# Side-chain changes in a minibinder against a Curtobacterium LppA-like lipoprotein

Target, an LppA-like lipoprotein from Curtobacterium (possibly one domain of it): MDADTAKQQMIEAVDDATKRLGGEWKARTGPDYPEDCELEDGTPGAQWRYLTGSTIEGSPDEDATRMEEHWKSQGMQVVRRESSDGPAVIGSGGGKIASISAYAYPGNYTVQAVSLCFPGNADDIAEDLSGE

Starting minibinder, 68 residues: ELKLLSRYIKYVDGKKATIFIYEDDDGDIEISIFYEGMLLYARISPNGSVLVNPGEEEPVELIKKIKQ

Predicted complex (target, then binder):
């Protein structure tokens, strides 16, 4: 898996989710923010993380159910959690990303994904983000 | 439109925490902390309002350990 493919698959998964939830979404972290991970052979790698947010009020239970059913249909393992702020759905597996979640919290919806681990050094990538 | 102000690496309980601090075009300060597969995100606006991403565990305890 190369870095660009991992990022693109993660972005596509997030974009698919935010389109299904509707409204306007703004990136809060990433999609070019790297973190450490282990490759399948146990050697160090890097992965992307992407967090988006929206101020929609939504339909929390319906939104969570819709995302749960959608991610299950893509072959993911899906966990649903409840809180006083609203429901959350966390999907993992499926072969294109490590995980994706949606928090259907009125006024502060989020969608977040973690890409597949790719060969690379997260610290080196993060230094490139510094720019000057 | 984020401008990176600082990047820090700290070790909390022997594990690496990476902290990014950004400023956006509106003057908000945005903080992202990566630690043990968690992402803590906070945005602090000039008027004093704070937005955090939901569902992340123990952000207060992590912040305490990162800085003295």
């Amino acid at each position: 898996m190369d870095a660009d493919t991992a990022k693109q698959q993660m972005i596509e998964a997030v974009d698919d989710a935010t389109k299904r939830l509707g409204g306007e979404w703004k990136a809060r972290t990433g999609p070019d923010y790297p973190e450490d991970c282990e490759l399948e052979d146990g050697t160090p790698g890097a992965q992307w993380r992407y967090l988006t947010g929206s101020t929609i009020e939504g339909s929390p239970d319906e939104d969570a159910t819709r995302m749960e059913e959608h991610w299950k249909s893509q072959g993911m393992q899906v966990v649903r959690r409840e809180s006083s702020d609203g429901p959350a759905v966390i999907g993992s597996g499926g072969g294109k990303i490590a995980s994706i979640s949606a928090y259907a919290y009125p006024g502060n919806y989020t969608v977040q994904a973690v890409s597949l681990c790719f060969p690379g050094n997260a610290d080196d990538i993060a230094e490139d983000l510094s720019g000057e | 439109e984020l401008k990176l102000l600082s990047r820090y690496i700290k070790y909390v309980d022997g594990k690496k925490a990476t902290i990014f601090i950004y400023e956006d075009d509106d003057g908000d300060i945005e903080i992202s902390i990566f630690y043990e597969g968690m992402l803590l995100y906070a945005r602090i606006s000039p008027n004093g309002s704070v937005l955090v991403n939901p569902g992340e565990e123990e952000p207060v305890e992590l912040i305490k350990k990162i800085k003295q």

The site lay mostly on target strands, including K26 to T29, P34 to D36, R49, L51, Y103 and T110. Target loops added Y33, Y105 and N108, and helical residues from D123 to S130 completed it.

Every structure and binding effect here was computed, so each is a plausible estimate and none is a measurement. Each candidate was made from the parent, the best design at that point, and compared with it. The starting design had no reliable placement on the target.

## S32M

Binder S32, in strand 3, had no assignable contacts and was changed to methionine. Predicted target binding was diminished in this mutant. It could not be placed reliably either, so no contacts explained the result.

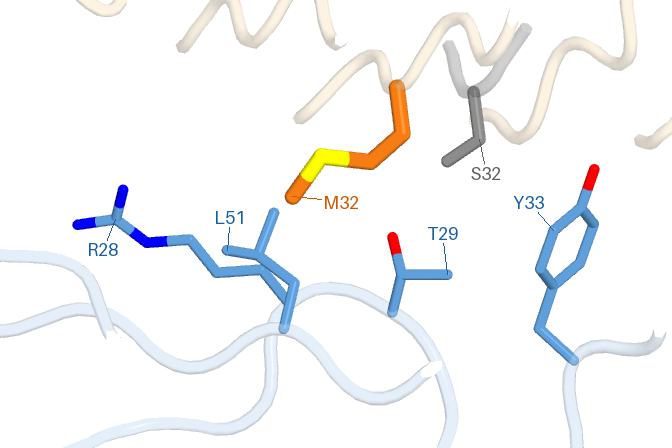
S32M near target R28, T29, Y33 and L51, with the old side chain gray, the new one orange and target residues blue. Only one of the repeated predictions is pictured each time, with dashes for its possible hydrogen bonds; a bond that most other predictions lack is treated as absent in the text.

## E30H

Binder E30, also in strand 3 and without known partners, became histidine. Against the parent, E30H was predicted to make a better binder, and it was carried forward. A defined pose appeared, with H30 hydrogen-bonded to the backbone of target R28. Histidine can donate a hydrogen bond where charged glutamate cannot, which may have helped.

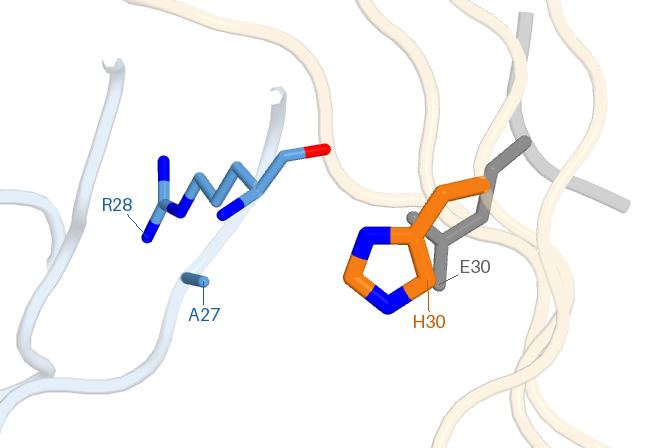
E30H beside target A27 and R28.

## K16E

Binder K16, in strand 2, formed salt bridges with target D36 and D123. With glutamate in its place, the target was expected to be engaged less well than by the parent. The pose became uncertain, probably because an acid now faced the aspartates that lysine had attracted.

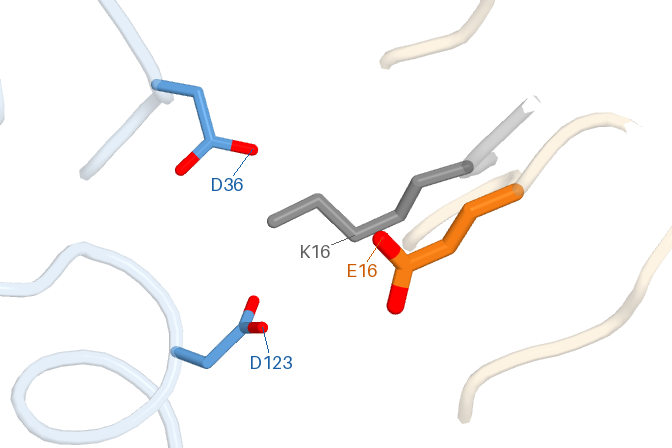
K16E beside target D36 and D123.

## Y22A

Binder Y22, in strand 2, only grazed target T29, G30 and Y33. Predicted binding after Y22A was greatly improved, and this candidate became the parent. A22 just brushed target Y33, but contacts shifted elsewhere. Binder L4 gained packing on target Y33, and binder F34 on target T29 and P34. Binder L2 left target T29, while target Y33 lost its backbone hydrogen bond with F34 and its contact with L39. Removing the ring may have let the sheet seat better.

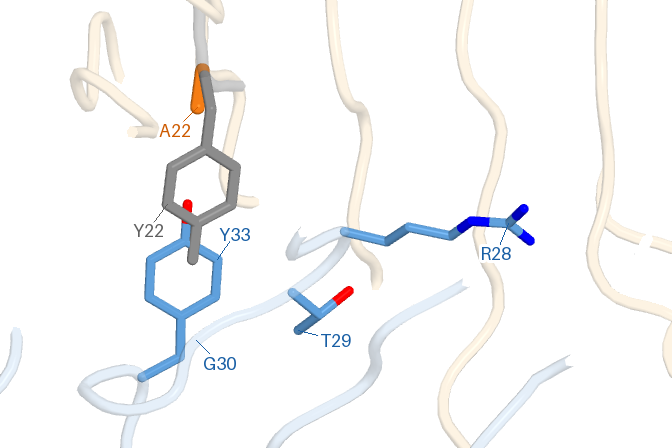
Y22A with target R28, T29, G30 and Y33.

## D28N/V52Y

Binder D28, in strand 3, had no lasting target contact, and loop residue V52 made a backbone hydrogen bond to target N108. The D28N/V52Y mutant showed enhanced binding in the prediction, and both changes were kept. N28 still lacked a steady partner, Y52 retained the backbone bond, and binder H30 gained packing on target R28. Neither change could be credited alone.

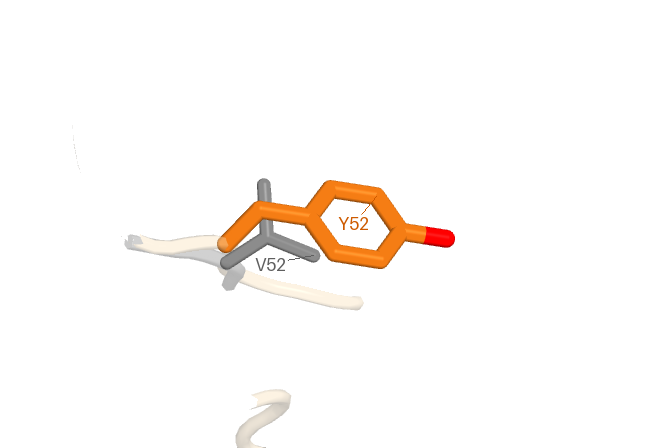
V52Y, with no target residue near enough to be drawn.

## R7E/P54Y

Binder R7, in strand 1, rested against target A126 and E127, and loop residue P54 against target Y103, Y105 and T110. Relative to the parent, R7E/P54Y was predicted to give a far poorer binder. No dependable pose remained. Charge repulsion at position 7 or crowding at 54 could have contributed, but this candidate did not separate them.

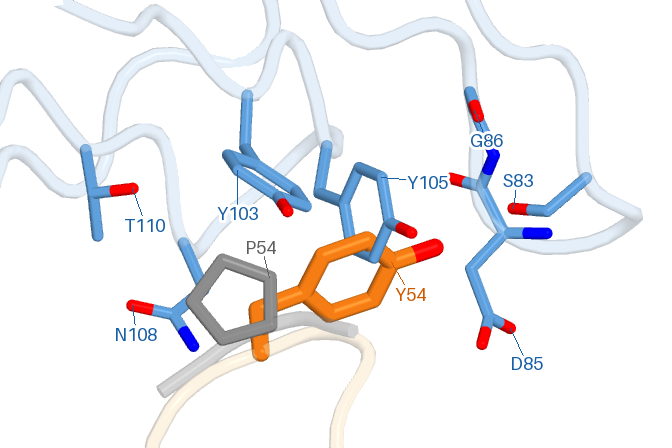
P54Y laid onto the parent's pose, with target residues including Y103, Y105, N108 and T110.

## R7E

Binder R7, lying on target A126 and E127, was next changed alone. With R7E in place, modelled engagement was worse than the parent's. E7 kept the contact with A126 but lost E127, consistent with repulsion from this acidic helix. The milder loss suggested that P54Y had added harm in the preceding pair.

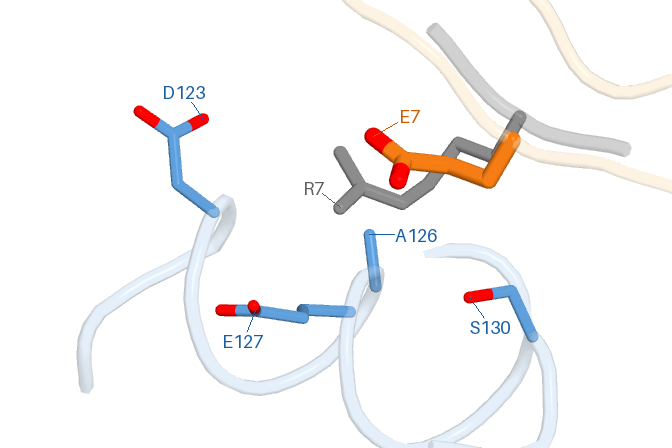
R7E against target D123, A126, E127 and S130.

## L4Y

Binder L4, in strand 1, packed against target Y33 and L129. Computed binding after L4Y was sharply reduced. Y4 kept those partners and hydrogen-bonded to the backbone of target G30. Binder L2, R7 and F20 gained contacts with target T29, D123 and L129, respectively. However, binder H30 lost its packing on target R28, as did S32 and F34 on target T29. The larger ring may have levered strand 3 away.

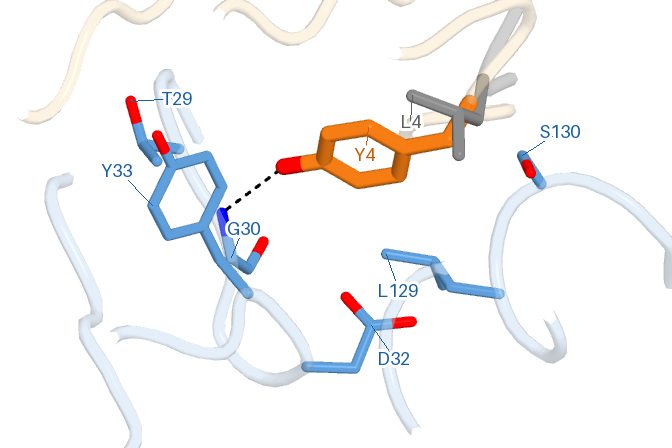
L4Y with target residues including G30, Y33 and L129.

## L2F

Binder L2, a loop residue lying on target A27 and R28, became phenylalanine. The mutant's predicted binding was diminished. F2 kept the same partners, but binder L4, F20 and H30 lost their packing on target Y33, P34 and R28, respectively. The ring seemed to fit only at the expense of other contacts.

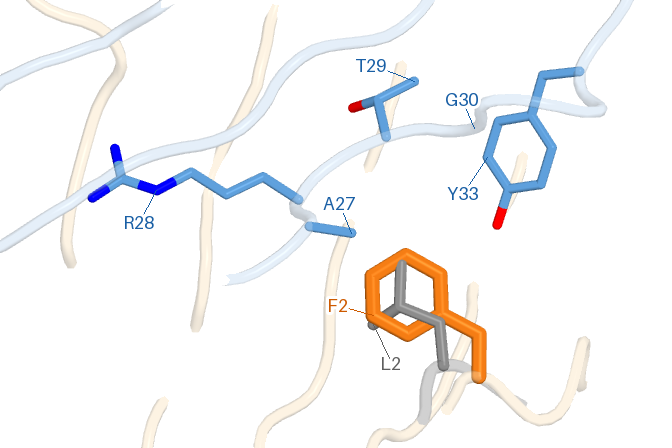
L2F with target A27 to G30 and Y33.

## S32Y

Binder S32 now hydrogen-bonded to target T29 and sat against T29 and Y33. S32Y was predicted to leave a much poorer binder than the parent. Y32 touched the same residues and reached target R49, but the hydrogen bond disappeared, along with packing by binder L4, F20 and H30. As the methionine result also suggested, there was probably little room here.

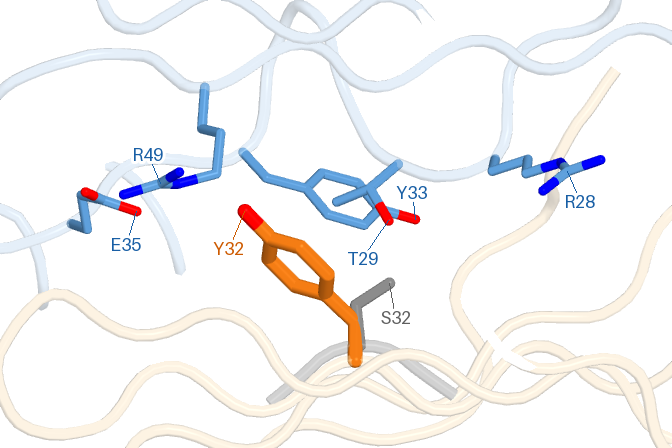
S32Y among target R28, T29, Y33, E35 and R49.

## I9N

Binder I9, in strand 1, made only glancing contact with target D123. With I9N in place, the target was expected to be engaged about as well as by the parent. N9 hydrogen-bonded to D123, perhaps merely replacing bonds to water. The parent kept isoleucine.

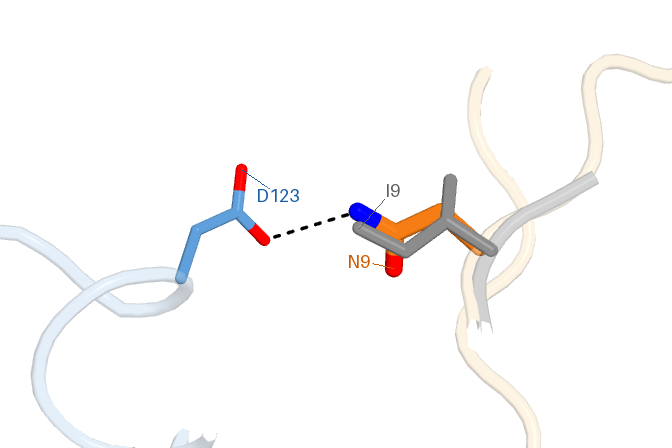
I9N beside target D123.

## E1W/L39W

Binder E1, at the chain's start, had no steady partner, while L39 in strand 4 lay against target T29, R49 and L51. Predicted binding after both became tryptophan was greatly reduced. W1 stayed free. W39 hydrogen-bonded to T29 and traded L51 for target Y33, while binder S32 lost packing on T29, and F34 on T29 and Y33. Crowding at 39 was plausible, though that change was not isolated.

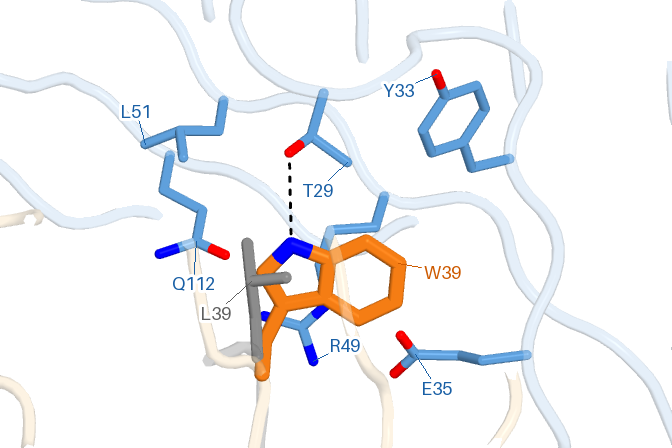
L39W with target residues including T29, Y33, R49 and L51.

## Y41F

Binder Y41, in strand 4, leaned on target R28 and L51. In the Y41F mutant, modelled binding was essentially preserved. F41 packed the same way, suggesting that the hydroxyl mattered little. Binder H30 gained a hydrogen bond to the target R28 backbone, and the binder's own L51 lost contact with target N108. The change was not kept.

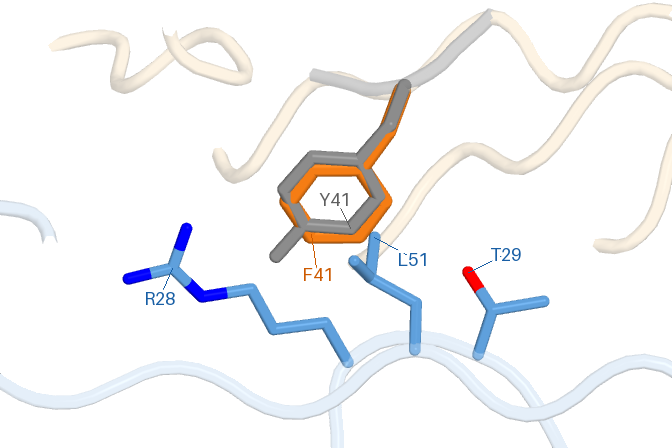
Y41F against target R28, T29 and L51.

## E1N

Binder E1, without a lasting target contact, became asparagine. Against the parent, E1N was predicted to leave binding about unchanged. N1 found no regular partner either, as might be expected of a loose terminus, and E1 stayed.

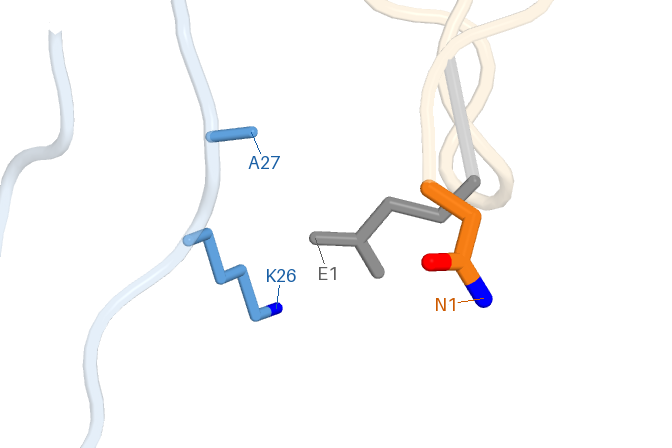
E1N near target K26 and A27.

## H30Q

Binder H30 packed against target R28. With glutamine there, computed engagement was worse than the parent's. Q30 only skimmed target A27 and R28. Glutamine can also donate hydrogen bonds, so histidine's advantage over both glutamine and glutamate probably involved its flat ring.

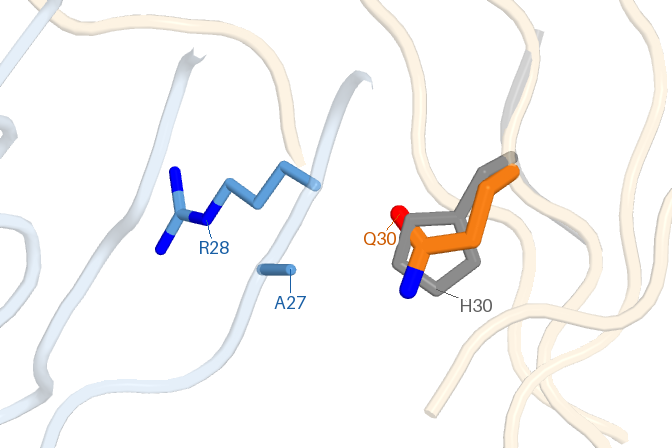
H30Q beside target A27 and R28.

## K67L

Binder K67, in the helix, made no persistent contact with the target. Predicted binding after K67L was improved, and this candidate became the parent. L67 had no steady partner either, so the contacts did not explain the gain.

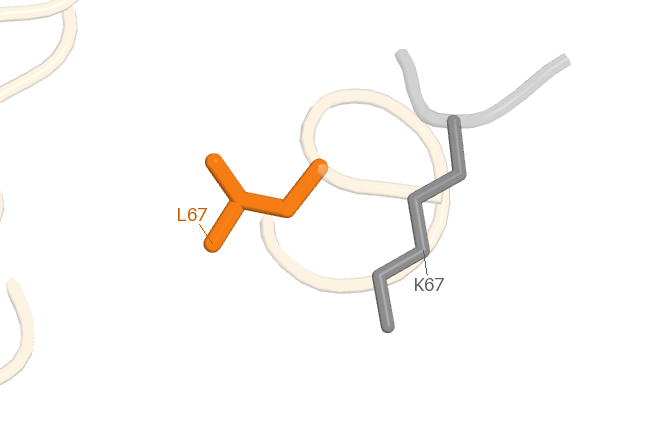
K67L, with the old binder laid onto the new pose and no target residue near enough to be drawn.

## S32L/N53L

Binder S32 hydrogen-bonded to target T29 and touched Y33, while loop residue N53 lightly brushed target R28, L51, N108 and T110. In the double leucine mutant, predicted binding was severely diminished. The binder could no longer be placed reliably. This fitted the other enlargements of S32, although N53L may have contributed.

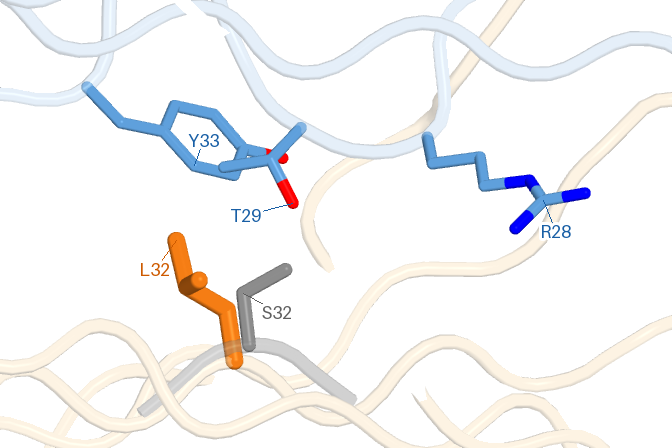
S32L with target R28, T29 and Y33.

## K16H/F34Y

Binder K16 paired with target D36 and D123, and F34 in strand 3 nestled among target T29, Y33, P34, E35 and R49. K16H/F34Y was predicted to make a poorer binder than the parent. H16 lost the salt bridges, while Y34 hydrogen-bonded to the target Y33 backbone and lost T29. Losing the positive charge was a plausible cost, as with K16E, but the changes were not separated.

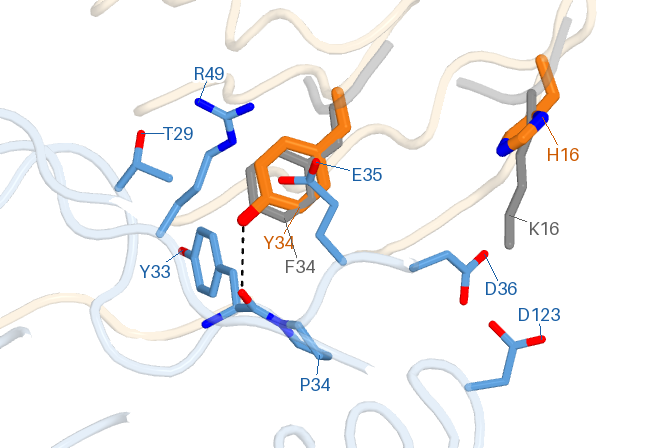
F34Y and K16H with target residues including T29, Y33, D36 and D123.

## Y22A/D28N/E30H/V52Y/K67L

The best design overall carried these changes. It had a confidently modelled interface and was predicted to bind far better than the start.

Final sequence: ELKLLSRYIKYVDGKKATIFIAEDDDGNIHISIFYEGMLLYARISPNGSVLYNPGEEEPVELIKKILQ

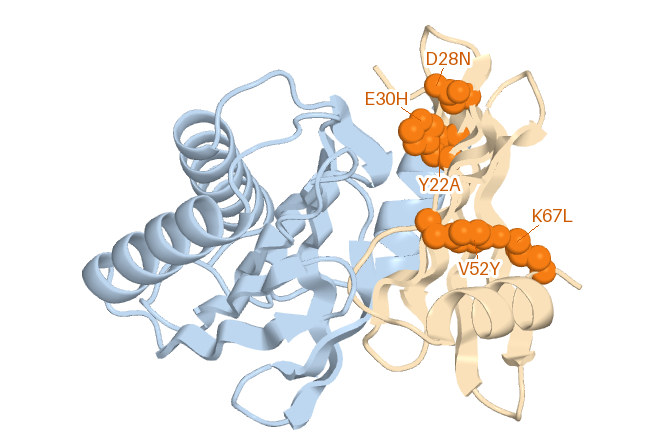
The final complex, with the target pale blue, the binder pale orange and side chains that differ from the start as orange spheres.

The predictions favored a binder sheet fitted closely over target R28, T29 and Y33. On the binder, that meant a small alanine at 22, a small hydrogen-bonding serine at 32, and rings at 30 (histidine) and 41 (tyrosine or phenylalanine) against target R28. Binder L2, L4, F20, F34 and L39 supplied hydrophobic packing, P54 met target Y103 and Y105, and the backbone at 52 bonded to target N108. Leucine at 67 and the N28/Y52 pair were also favored, for unclear reasons.

At the edges, the favored charges were complementary: binder K16 toward target D36 and D123, and binder R7 beside the acidic helix. Binder D26 also paired with target K26, though it was never varied. The predictions disfavored acids at 7 and 16 and extra bulk at 2, 4 and 32, and probably at 39 and 54. A new hydrogen bond did not compensate where packing around target T29 was lost.